Designing a minibinder against an actinomycete sigma24 factor

The target is an RNA polymerase sigma24 factor from Actinomycetes, or possibly one domain of it. Sigma factors direct bacterial RNA polymerase to promoters. The binding site is mostly helical, a surface of leucines and aromatic side chains interspersed with polar and charged ones.

Target sequence: MRKEAEFTAFAQAAAPRLRQIAYLMCRDWHLAQDLTQTALTKMYLAWPRITRRDHDPFAYARKTLLNSLLDHKRLRSTTEVTTDHIPDHTPDAPHHATTTDTRLTLIDALAQLTPRDRAIVLLRYWEDHTIETTADILGVTNSVIKTQSMRALATLRAHLHHTDQPAH

Starting binder, 72 residues: SDDEEIEELEQEIFILELQLMFAQQVYGRAQYIVDNGLGSEDEIEEAKEEMAALSKRYNRYLAMLEAKLAKR

The starting binder meets the target through its first helix. Its Phe14, Ile15 and Leu18 cover the region around target Leu153 and Leu156, while its Met21, Phe22 and Val26 lie around target Leu106 and Trp126. All structures and outcomes here are computed predictions, untested by experiment.

What happens to the starting binder with arginine in place of Met21 and tyrosine in place of Gln25? Predicted affinity increases, and this design becomes the running best. Gln25 only grazes the target, whereas Tyr25 rests against target Tyr23, Leu24 and Ile107. Arg21 keeps methionine's contacts with target Leu106 and Leu160 but loses Thr102. Covering a hydrophobic patch with a ring plausibly helps, but the changes come together and the binder shifts, so neither can claim the credit.

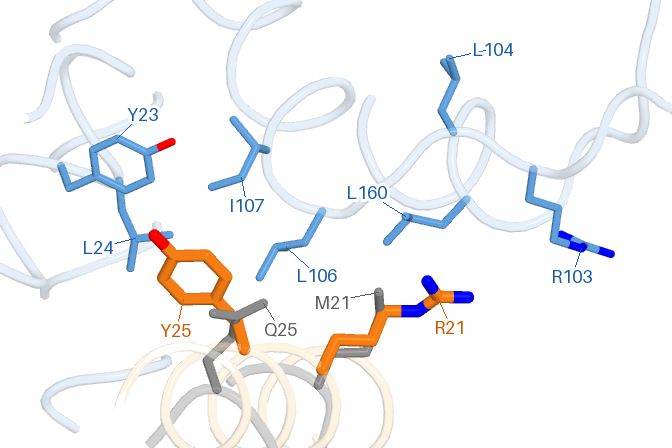
Tyrosine in place of Gln25 and arginine in place of Met21, with old side chains gray, new ones orange and target residues, including Tyr23, Leu24, Leu106 and Leu160, blue. The close-ups each come from a single predicted structure, whose polar contacts are dashed; the description keeps to bonds found in a majority of the models.

How does the binder fare with tryptophan in place of Glu10, early in the first helix? It is expected to be a weaker binder, and the change is dropped. Glutamate brushes target Arg157, and the much larger tryptophan merely brushes target His168. The ring seems to find nowhere to bury itself, though such faint contacts do not really explain the loss.

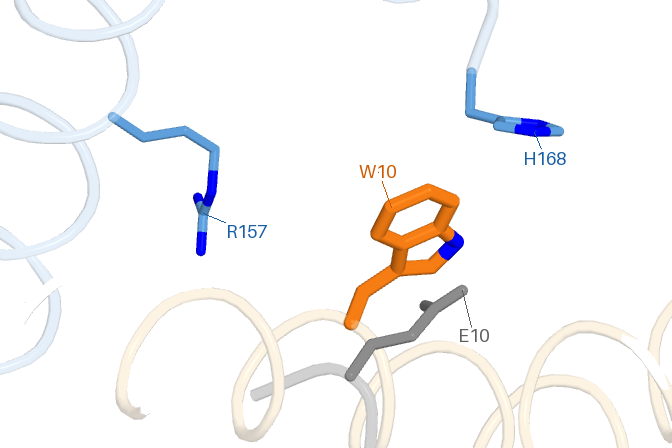
Tryptophan in place of Glu10, with target Arg157 and His168.

What about tryptophan in place of Val26, farther along that helix? Predicted affinity is about the same, so valine stays. Valine touches target Trp126, while tryptophan also reaches target Gln20, Leu24 and Trp29. The binder moves, however, bringing its Glu17 near the likewise negative target Asp164. That repulsion may offset the wider packing.

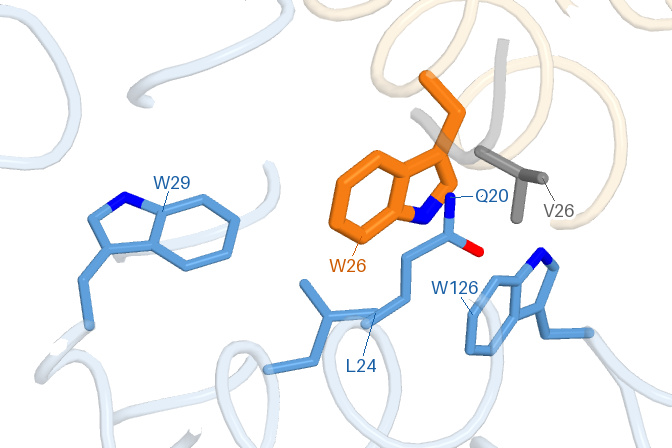
Tryptophan in place of Val26, with target Gln20, Leu24, Trp29 and Trp126.

What follows from leucine in place of Glu17? The change is expected to reduce affinity and is not kept. Glutamate lies against target His161 and hydrogen bonds to it. Leucine cannot make that bond and finds no lasting partner, and as the binder shifts, its Phe14 loses target His161 and its Arg21 loses target Leu160. The polar contact may help seat its neighbours in this design.

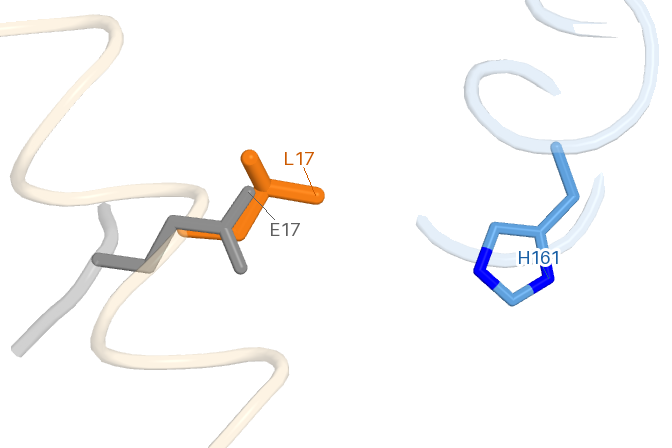
Leucine in place of Glu17, with target His161.

What is the effect of glutamate in place of Phe14? Predicted affinity decreases sharply, and phenylalanine remains. Its ring spans target Leu153, Leu156, Arg157, Leu160 and His161. Glutamate retains only Arg157, with which it forms a salt bridge, and in the altered pose binder Ile15 also loses target Leu153. A charge pair appears to be poor compensation for uncovering a cluster of leucines.

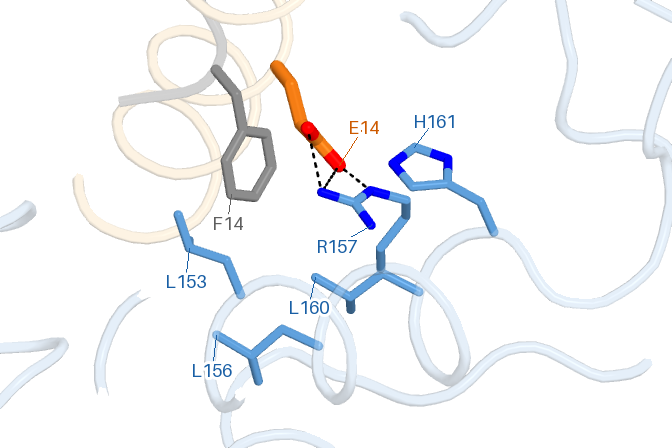
Glutamate in place of Phe14, with target Leu153, Leu156, Arg157, Leu160 and His161.

How does a trial with methionine in place of Phe14 and tryptophan in place of Arg21 turn out? The pair is expected to reduce affinity, so both are set aside. Methionine is hydrophobic, yet it too holds only target Arg157. Trp21 keeps target Leu160 and trades Leu106 for Thr102, while the repositioned binder loses the hydrogen bond from its Gln19 to the backbone of target Tyr125. Removing the ring at position 14 is a likely cause, though this trial cannot separate the changes.

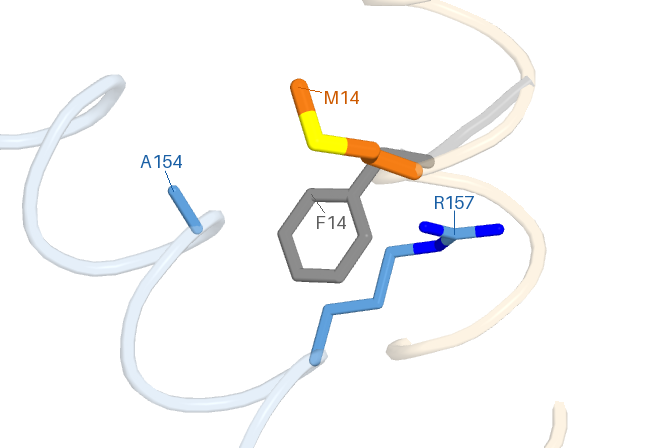
Methionine in place of Phe14, with target Ala154 and Arg157 and the old binder laid onto the new pose.

What comes of arginine in place of Tyr25 together with isoleucine in place of Glu43, in the second helix? This is expected to be a far weaker binder, and the running best stands. Beforehand, Tyr25 covers target Tyr23, Leu24 and Ile107, while Glu43 hardly reaches target Pro16. The variant cannot be placed reliably on the target, so its contacts are unknown. Putting a charge on that hydrophobic patch is a reasonable suspect, but the other change may share the blame.

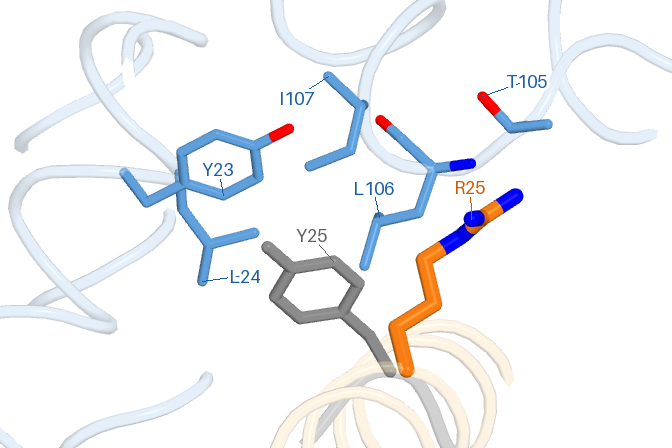
Arginine in place of Tyr25, laid onto the earlier design's pose, with target Tyr23, Leu24, Leu106 and Ile107.

What does methionine in place of Phe22 do at the centre of the interface? It is expected to enhance affinity, and it joins the running best. Methionine keeps the ring's contacts with target Leu24, Leu106 and Trp126 and gives up Leu110, Val121 and Leu122. Meanwhile, binder Ala23 comes against target Trp126, and binder Glu43 forms a salt bridge with target Arg19. A slimmer, flexible side chain may let the surrounding residues settle better, even though it touches less itself.

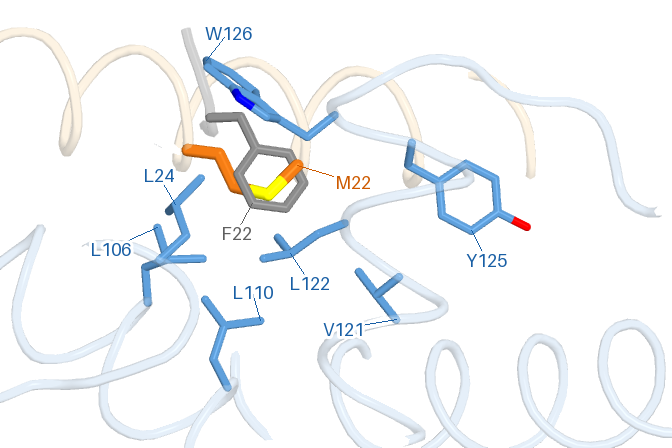
Methionine in place of Phe22, with target Leu24, Leu106, Leu110, Val121, Leu122 and Trp126.

How does leucine in place of Glu50, in the second helix, compare? Predicted affinity holds about level, and the change is left out. Leucine turns a glancing contact with target Trp126 into real packing. Other binder residues already lie against that ring, so further cover may add little.

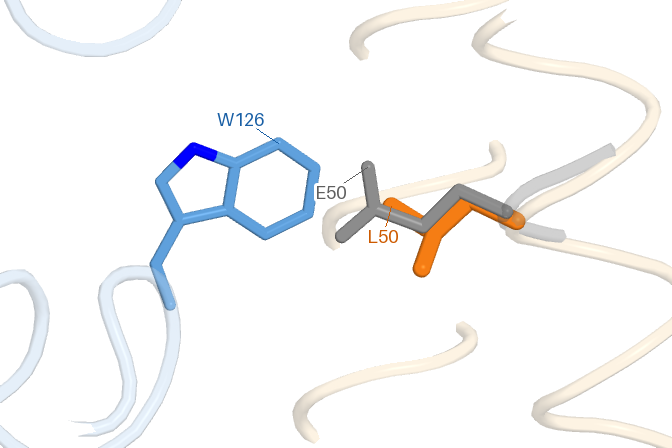
Leucine in place of Glu50, with target Trp126 and the old binder laid onto the new pose.

What results from leucine in place of Ala23 and glutamine in place of Glu50? Predicted affinity decreases, and the pair is discarded. Leu23 touches target Trp126 as alanine does, while Gln50 loses glutamate's faint contact with it. Elsewhere, target Asp164 gains a salt bridge with binder Arg21 but also comes near the negative binder Glu17, and binder Phe14 loses target His161. These costs may outweigh the gain, though they cannot be assigned to either change.

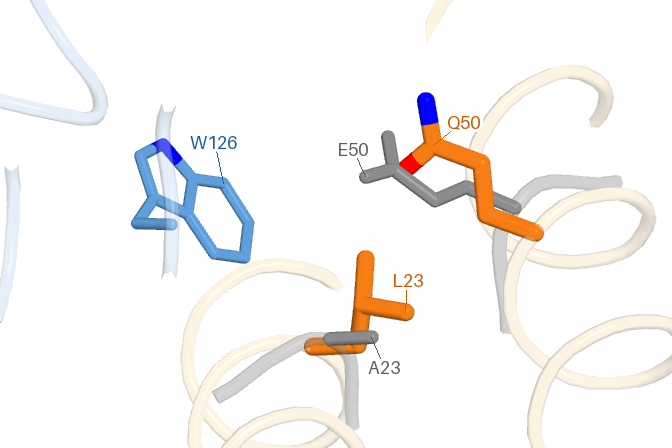
Leucine in place of Ala23 and glutamine in place of Glu50, with target Trp126.

What happens with lysine in place of Arg29, late in the first helix? Predicted affinity is essentially unchanged, and arginine is retained. Lysine keeps the positive charge and the contact with target Tyr23 but loses target Trp29. This suggests that reaching Trp29 from here matters little.

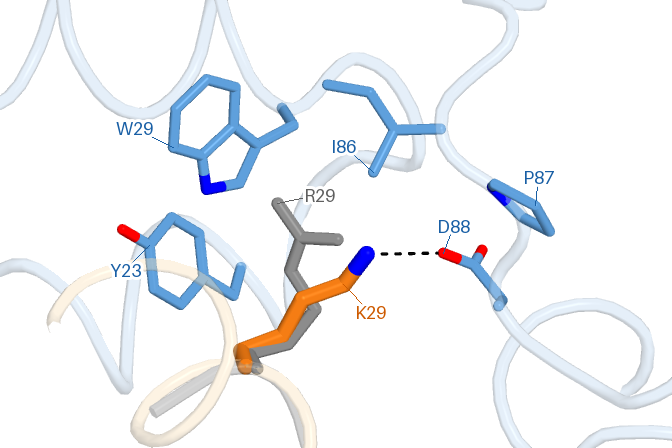
Lysine in place of Arg29, with target Tyr23, Trp29, Ile86, Pro87 and Asp88.

What results from leucine in place of Ala23 and aspartate in place of Ser40, in the binder's loop? The design is expected to be a stronger binder, and both changes enter the running best. Position 23 still lies against target Trp126, and neither serine nor aspartate at 40 holds on to the target. The binder resettles, gaining a hydrogen bond from its Gln19 to target Asp128, a backbone hydrogen bond from its Tyr25 to target Arg103, and a salt bridge from its Arg21 to target Asp164. Its Phe14 and Glu17 let go of target His161. The new polar links may explain the gain, but Leu23 also appears in a losing pair, so the credit goes to this combination.

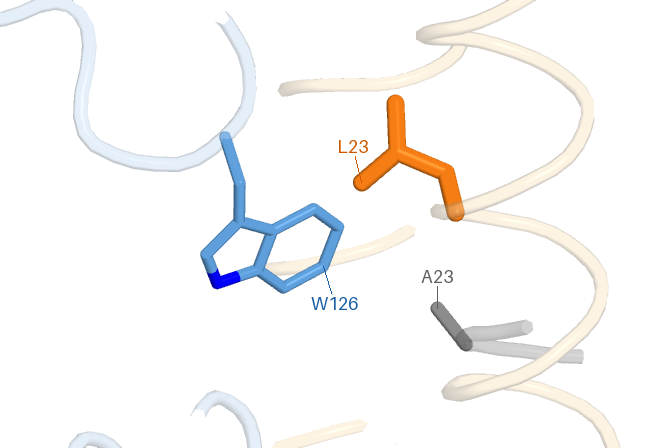
Leucine in place of Ala23, with target Trp126 and the old binder laid onto the new pose.

How does the binder respond to asparagine in place of Glu10? Predicted affinity stays much the same, and glutamate is kept. Either side chain only skims target Arg157, which fits a peripheral position. Contacts appear elsewhere, including a salt bridge between binder Glu50 and target Arg19, without evident benefit.

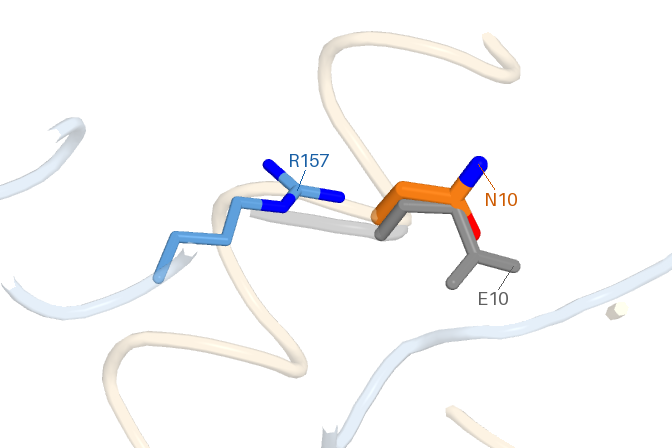
Asparagine in place of Glu10, with target Arg157.

What is the effect of phenylalanine in place of Val26? It is expected to reduce affinity, so valine stays. The ring keeps valine's contacts with target Gln20, Leu24 and Trp126 and adds Tyr23. However, binder Tyr25 loses target Leu24 and its bond to Arg103, and binder Met22 loses target Tyr125. As with tryptophan here, extra bulk seems to buy contacts at a cost elsewhere, this time with a net loss.

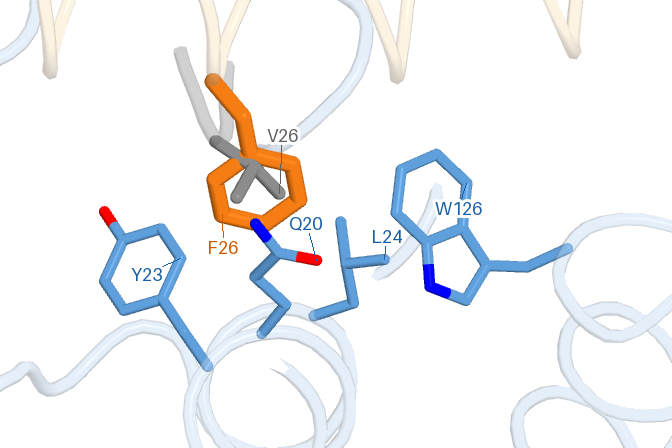
Phenylalanine in place of Val26, with target Gln20, Tyr23, Leu24 and Trp126.

What about asparagine in place of Gln19 with phenylalanine in place of Leu54, in the second helix? Predicted affinity hardly moves, and neither is adopted. Asn19 preserves the hydrogen bond to the backbone of target Tyr125 but loses the packing on that residue and the bond to target Asp128. Position 54 moves from target Trp126 to Gln20. The changes may each be harmless, or their effects may cancel.

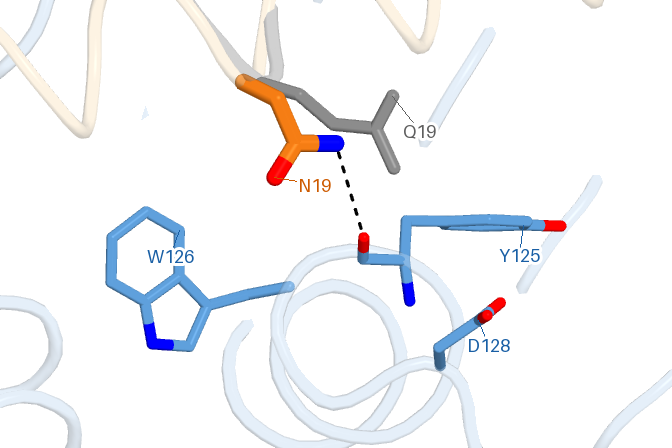
Asparagine in place of Gln19, with target Tyr125, Trp126 and Asp128.

And what does serine in place of Gln19 do? The design is expected to bind about as well, leaving the running best as it is. Serine also bonds to the backbone of target Tyr125 while giving up glutamine's other contacts, and binder Arg21 loses its salt bridge with target Asp164. Those extras appear dispensable, whereas the backbone bond is shared by every side chain tried here.

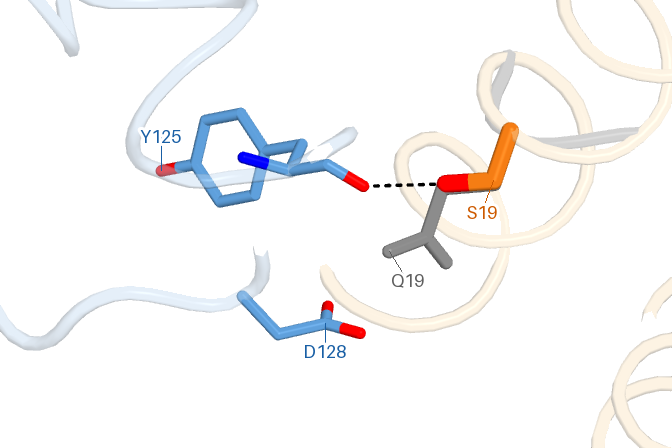
Serine in place of Gln19, with target Tyr125 and Asp128.

The best design overall carries arginine in place of Met21, methionine in place of Phe22, leucine in place of Ala23, tyrosine in place of Gln25 and aspartate in place of Ser40. It is expected to be a far stronger binder than the starting design, and its interface is modelled with confidence.

Final binder: SDDEEIEELEQEIFILELQLRMLQYVYGRAQYIVDNGLGDEDEIEEAKEEMAALSKRYNRYLAMLEAKLAKR

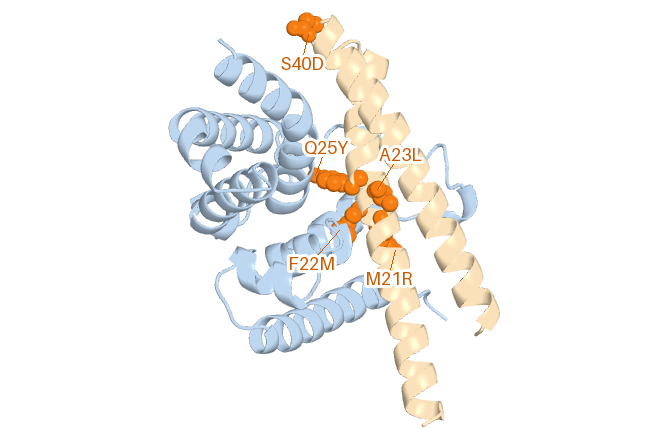
The whole final complex, with the target pale blue, the binder pale orange and side chains that differ from the start as orange spheres.

Against this target, the predictions favor a first helix with a largely hydrophobic face. At one end, phenylalanine at binder position 14, supported by Ile15 and Leu18, covers target Leu153, Leu156 and Leu160. In the middle, they favor methionine over phenylalanine at binder position 22, with Leu23 and a compact Val26 against target Trp126. The best design also sets its Tyr25 on the patch formed by target Tyr23, Leu24 and Ile107, and the long stem of its Arg21 on target Leu106 and Leu160. There is more freedom at binder position 19, where glutamine or serine supplies the hydrogen bond, and at 29, where arginine or lysine serves. Binder Asp40 belongs to the favored combination without any steady target contact.

The predictions argue against removing the rings at binder positions 14 and 25, especially for a charge, although the evidence at 25 comes from paired changes. They also disfavor tryptophan at 10, leucine at 17 and phenylalanine at 26. Overall, they favor side chains that cover the target's hydrophobic patches while leaving their neighbours well seated.